# Shaping a minibinder against a cyclophilin-like fold protein

Our target is a cyclophilin-like fold protein from Streptomyces.

Target sequence: MKVALRVGDTTTQATLTDNATARAFATTLPVTVEMSDMLERELYGALPEPLPVAEKNRQTDYQAGQLVYWPPGPGLAVYYKHAGPPVPAPGMVVLGTIDGGLDAFTGHDGTAKVTIDRTG

Starting minibinder: SKRRVRFFRNFARQLLAAGIDEDEFEEIVDNIDEEPDNPYVTAISSYAEYLGMSVEELADRVLEFIRALQ

Backbone model:
């Protein structure tokens, strides 16, 4: 499944991973998340409701371009750079991969609204 | 310093959005050695190490923003 991420006047696309958390996330779309920059590597913001998690799918490693769910928030993050420490244990669930245009997620000094919706 | 101030503010926003107010954050920090599996304990310890500061210093800076944003 493909989704669009809109930040300001820029829209990027992501491909969702085939897992239960990503499928549940897809049922909540469209969603707008107020995000803040963390560690100059990610945008992070709270989701209104928690998503189901299989603990075996949680991981502390990440890659630039990943859309992820962090259960304790419950939160959504967009990683645009691989820098700094790993994600705190026991980690997060990868929801998908952004196809390109990661610069859209950089340089935000305050909060940024990220709207996510299905494509087509 | 400007980068650190922005991080403290943004981390405080993250905590408040998760329902972690001043009293709960202080409790997390006070019990940091007793709850090693708490994800916020792990986060605080990891961020303090990465930033080259004590947990106490990080906590004090973040609490200033929790108070200001409440």
């Amino acid at each position: 499944m493909k989704v669009a991420l809109r930040v300001g006047d820029t829209t990027t696309q992501a491909t969702l991973t085939d897992n239960a958390t990503a499928r549940a996330f897809a049922t909540t779309l469209p969603v707008t998340v107020e995000m803040s920059d963390m560690l100059e590597r990610e945008l992070y913001g709270a989701l209104p409701e928690p998503l189901p998690v299989a603990e075996k799918n949680r991981q502390t490693d990440y890659q630039a371009g990943q859309l992820v769910y962090w259960p304790p928030g419950p939160g959504l993050a967009v990683y645009y750079k691989h820098a700094g420490p790993p994600v705190p244990a026991p980690g997060m669930v990868v929801l998908g991969t952004i196809d390109g245009g990661l610069d859209a997620f950089t340089g935000h000094d305050g909060t940024a609204k990220v709207t996510i919706d299905r494509t087509g | 310093s400007k980068r650190r101030v922005r991080f403290f503010r943004n981390f405080a926003r993250q905590l408040l959005a998760a329902g972690i107010d001043e009293d709960e954050f202080e409790e997390i920090v006070d019990n940091i050695d007793e709850e090693p599996d708490n994800p916020y304990v792990t986060a605080i310890s990891s961020y303090a190490e990465y930033l080259g500061m004590s947990v106490e210093e990080l906590a004090d800076r973040v609490l200033e923003f929790i108070r200001a944003l409440q």

All the structures and binding effects here are computed predictions, and none has been measured.

## The acidic edge and the aromatic patch

We begin with R3D/P39F in the binder, which ranks worse than the start. Binder R3 forms a salt bridge with target E40, whereas aspartate puts a like charge there. F39 adds target W70 to the proline's contact with P72. Repulsion may outweigh that extra packing, but the two changes are not separated, and we keep neither.

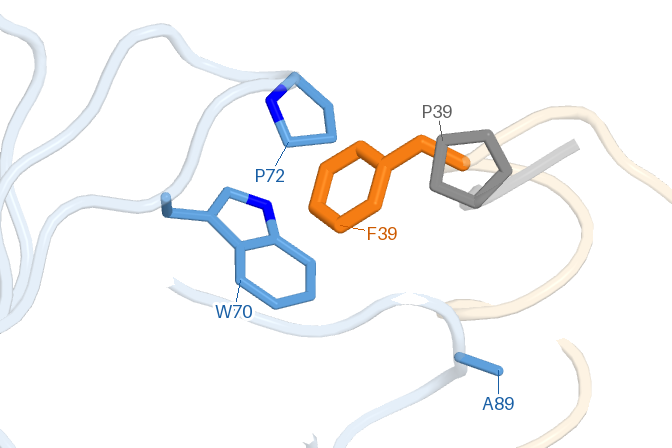
P39F near target W70, P72 and A89, with the old side chain gray, the new one orange and target residues blue. Here and below, any dashes link polar atoms that lie close in one sampled model; the discussion ignores those that don't recur across predictions.

Next, Q14M is predicted to be advantageous. The glutamine rests against target Y44, and methionine reaches W70 as well. A flexible, nonpolar side chain probably suits these aromatic rings better than an amide does. This becomes our working design.

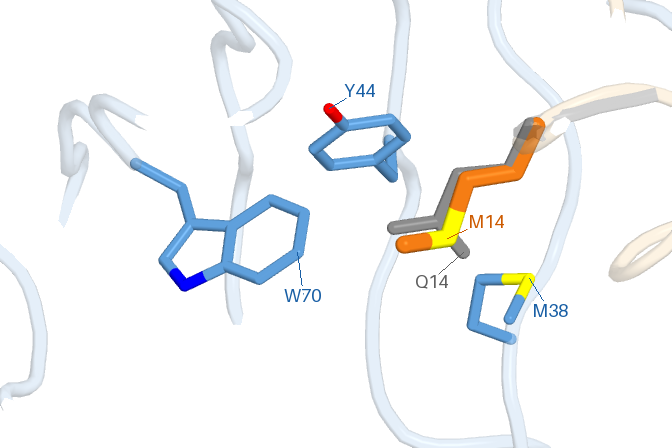
Q14M with target M38, Y44 and W70.

Now take P39S/Y40V, a predicted loss. S39 stays against target P72 and adds a hydrogen bond to R58. But binder Y40 lies against target W70 and P72 and bonds to the P72 backbone, while valine makes no lasting contact. Removing the ring is a plausible cause, though the serine may share the blame.

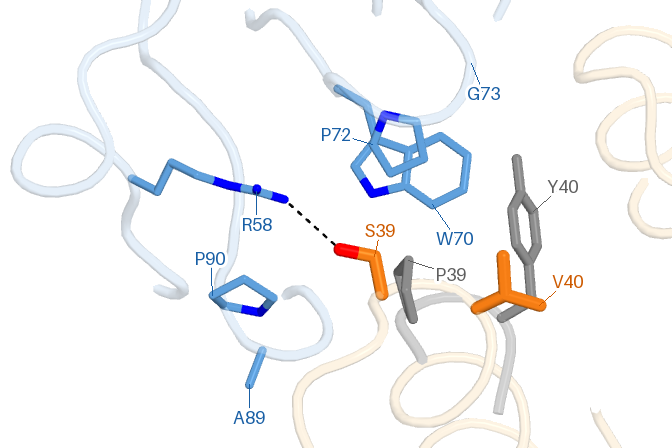
P39S/Y40V among target R58, W70, P72, G73, A89 and P90.

With N10Q/T42V, we expect a far weaker binder. In the working design, N10 touches target S36 and hydrogen-bonds to the D37 backbone, while binder T42 meets target P88. The variant cannot be placed reliably on the target, so we have no new contacts to explain the loss.

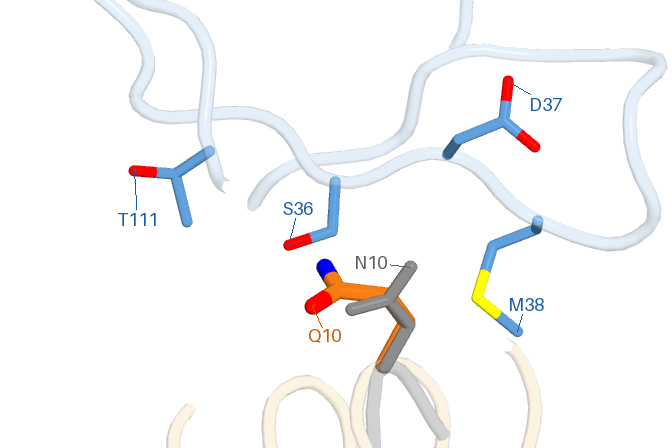
N10Q, overlaid on the earlier design's pose, with target S36, D37, M38 and T111.

Y40F ranks better, and we carry it forward. Phenylalanine preserves the packing against target W70 and P72 while giving up the hydrogen bond to the P72 backbone. The ring seems to be the useful part, and the hydroxyl may not repay the cost of shedding its water.

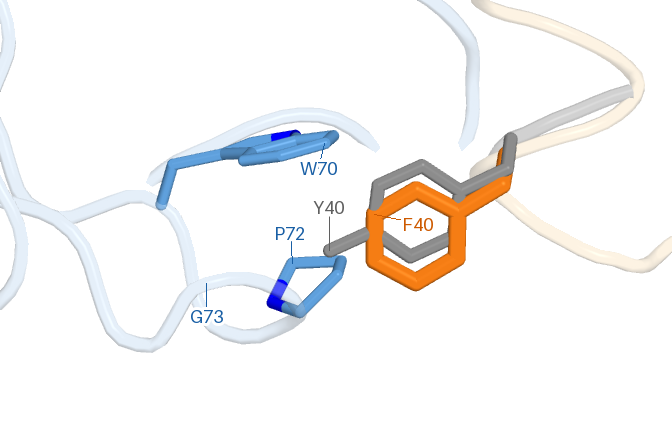
Y40F beside target W70, P72 and G73.

The next step, R9Q, is predicted to be damaging. The arginine hydrogen-bonds to the backbone of target D109, and glutamine finds no consistent partner. The salt bridge from binder R6 to target E40 also disappears. A long, positive side chain appears to suit this acidic neighborhood.

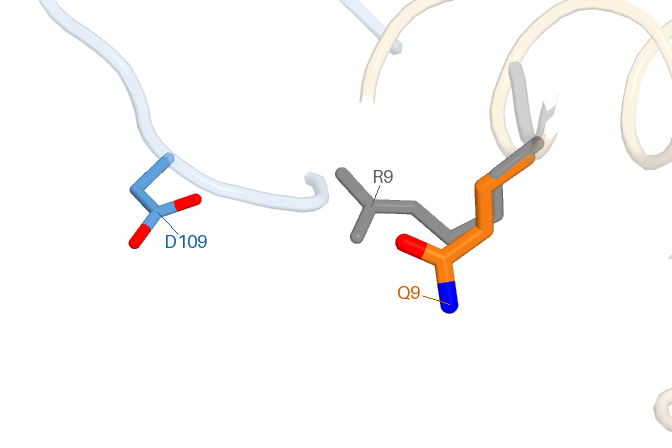
R9Q and target D109.

## The hydrophobic surface and its rim

A17G/A43L brings a predicted gain, and both changes join the working design. Binder position 17 only grazes target A46 and G73, before and after. At binder position 43, alanine scarcely reaches target P88, but leucine settles against both P88 and W70. Binder Y47 also picks up target M38 and P85. Filling a gap is the likely explanation, although we cannot rule out a contribution from the glycine.

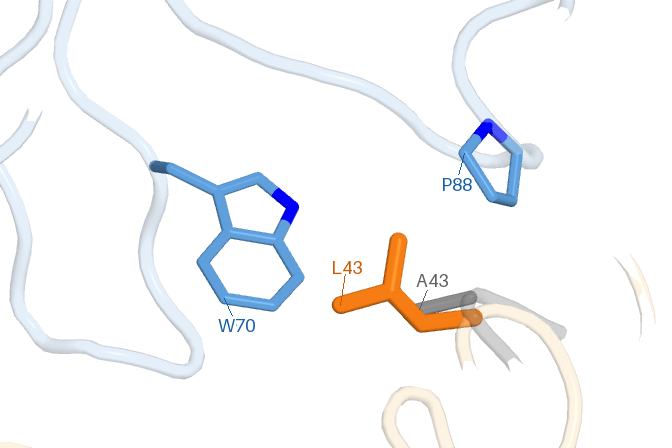
A43L with target W70 and P88.

With F40L, the design is predicted to bind more weakly. Where phenylalanine covers target W70 and P72, leucine merely brushes W70. Being hydrophobic is evidently not enough here; the reach and flat face of a ring probably matter.

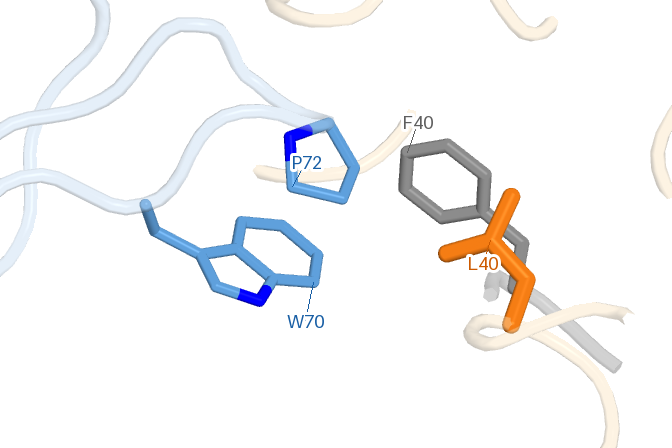
F40L beside target W70 and P72.

The pair F11R/F40L ranks far worse. The working design has F11 against target M38 and F40 against target W70 and P72, but no dependable arrangement emerges for the variant. Since F40L alone costs less, the arginine appears to add damage, perhaps by bringing a charge to a nonpolar contact.

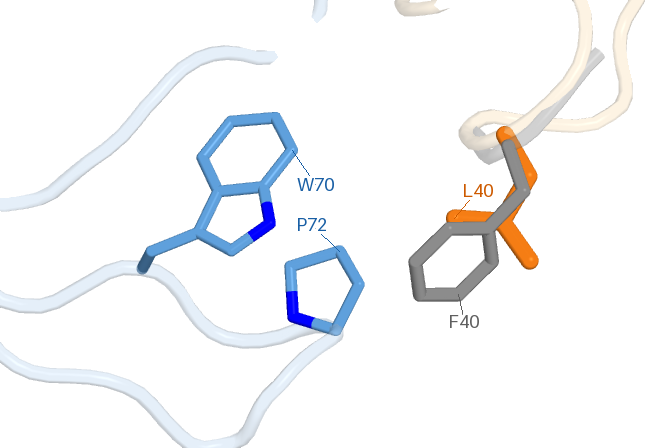
The F40L change of F11R/F40L, with target W70 and P72.

R13L is predicted to be tolerated, ranking about the same. The arginine leans on target T111, while leucine only skims S36 and T111; elsewhere, binder M14 gains target M38. The charge seems dispensable here, but without an improvement we keep R13.

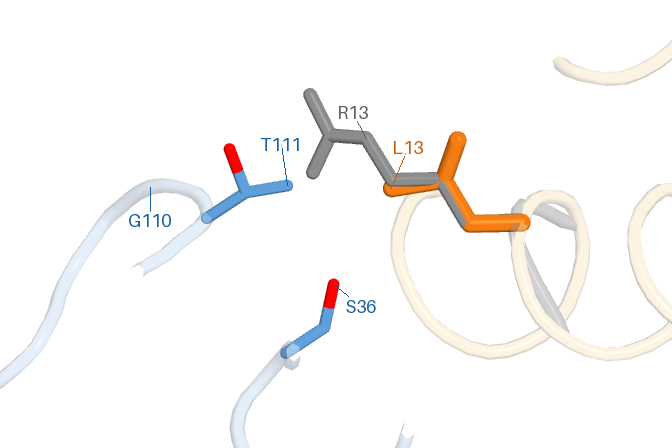
R13L near target S36, G110 and T111.

For F40E/Y47Q, the predicted loss is large. The binder's new glutamate loses hold of target W70 and P72. Q47 retains target L39 but gives up the tyrosine's contacts with M38 and P85. Binder F7 and F11 also come away from target M38, and binder M14 from target W70. Together, these polar replacements seem to loosen the whole hydrophobic interface.

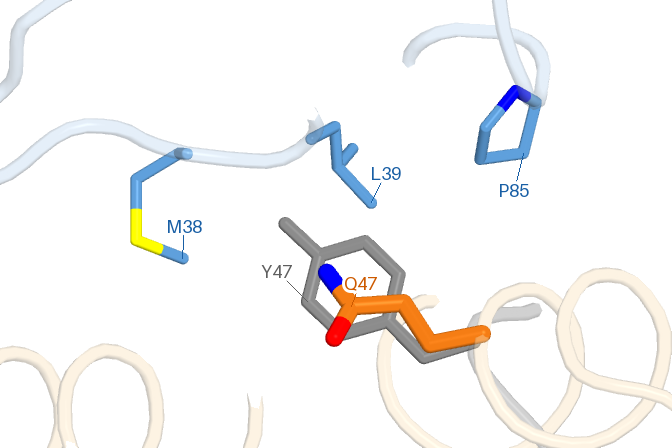
Y47Q with target M38, L39 and P85.

Now M14W, which is expected to be a much weaker binder. Tryptophan touches target Y44 and W70 just as methionine does, so the local contacts don't explain the result. Binder R6 and R13 lose their packing against target D109 and T111, respectively, which hints that the bulky ring may displace the first helix.

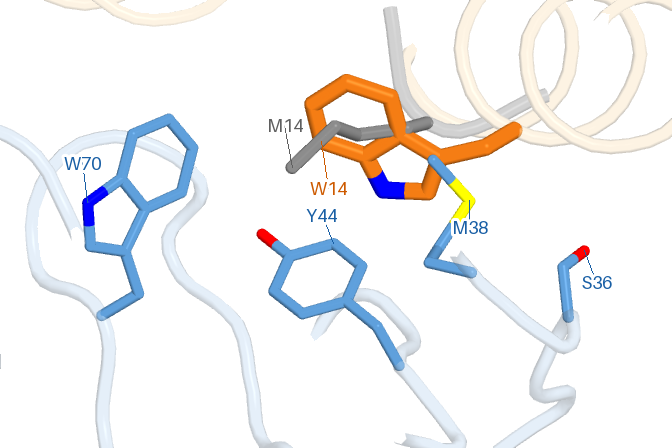
M14W among target S36, M38, Y44 and W70.

## The proline-rich loop and the surface around target M38

F11Y/T42R is predicted to bind more tightly and becomes the working design. Y11 has less contact with target M38 than phenylalanine does, and binder Y47 lets go of target P85. R42, however, keeps the threonine's contact with target P88 and adds a hydrogen bond to the A89 backbone. That bond may drive the gain, but neither change is tested alone.

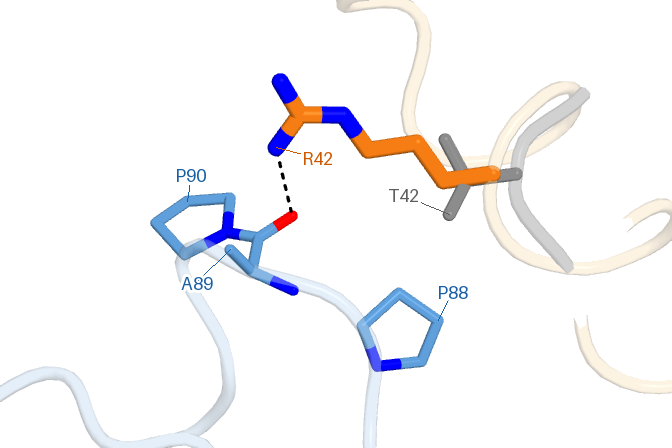
T42R beside target P88, A89 and P90.

Y50L leaves the ranking essentially unchanged. Leucine holds on to target L39 and P85 but not G84, and binder M14 gains target M38. A smaller nonpolar side chain apparently does much of the ring's job at this position. The working design keeps Y50.

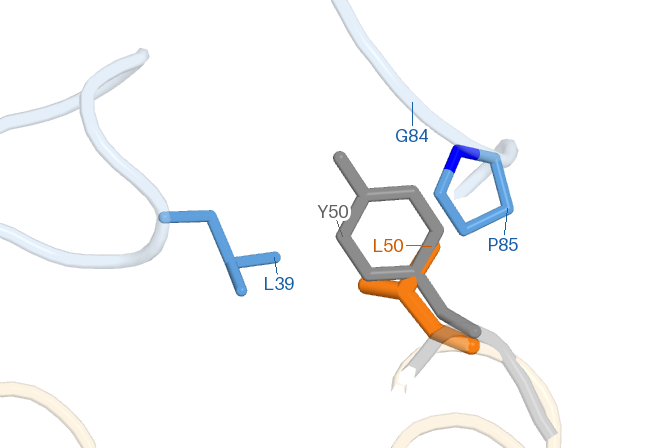
Y50L near target L39, G84 and P85.

We turn to F7H/L43A, which is predicted to be highly damaging. Binder F7 sits against target M38 and L39, while the more polar histidine meets L39 and E40 instead. Returning to alanine loses target W70 and nearly loses P88. Both changes thin the hydrophobic packing, and we cannot divide the loss between them.

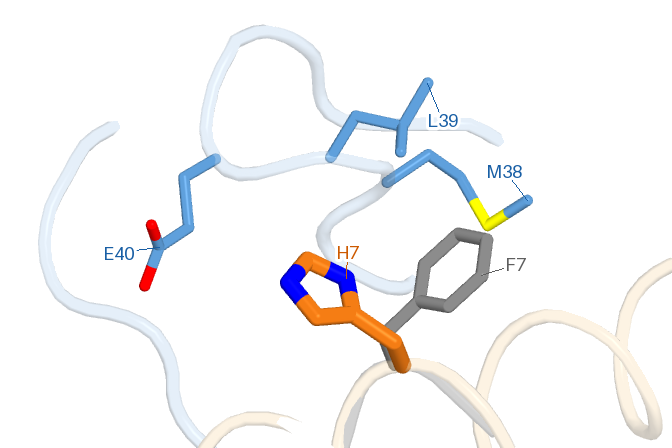
F7H with target M38, L39 and E40.

R13K/M14L ranks about level with the working design, which stays as it is. Lysine replaces the arginine's packing against target T111 with a hydrogen bond. Leucine touches target Y44 and W70, where methionine in this design touches only Y44. Both swaps conserve the chemistry, which may be why little changes, though opposing effects could also cancel.

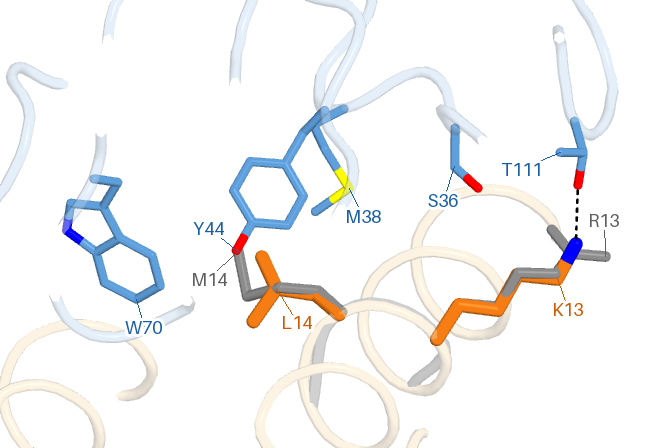
R13K/M14L among target S36, M38, Y44, W70 and T111.

## The whole interface

The best design carries F11Y/Q14M/A17G/Y40F/T42R/A43L and ranks far better than the start, with a confidently predicted interface.

Final sequence: SKRRVRFFRNYARMLLGAGIDEDEFEEIVDNIDEEPDNPFVRLISSYAEYLGMSVEELADRVLEFIRALQ

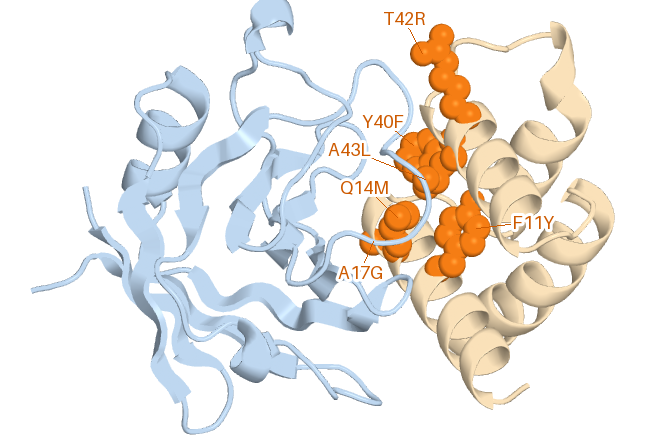
The final complex, with the target pale blue, the binder pale orange and side chains that differ from the start as orange spheres.

So what does this target want? The predictions favor well-fitted hydrophobic side chains on the binder's first and third helices. Single changes give the clearest lessons: phenylalanine at binder position 40 for target W70 and P72, and methionine at binder position 14 for target Y44, where leucine also looks acceptable. Paired changes suggest keeping binder L43 against target W70 and P88, and binder F7 and Y47 against target M38 and L39.

Around that core, the favored design has binder R9, N10 and R42 bonding to the target backbone at D109, D37 and A89, though only R9 is tested alone. Binder R3 and R6 supply positive charge for target E40 and D109. Binder positions 13 and 50 are more forgiving, and each accepts leucine.

On the binder, the predictions argue against tryptophan at 14, losing the ring at 40 and glutamine at 9. With less certainty about the individual changes, they also discourage an acid at 3, arginine in place of the ring at 11, and more polar side chains at 7 and 47.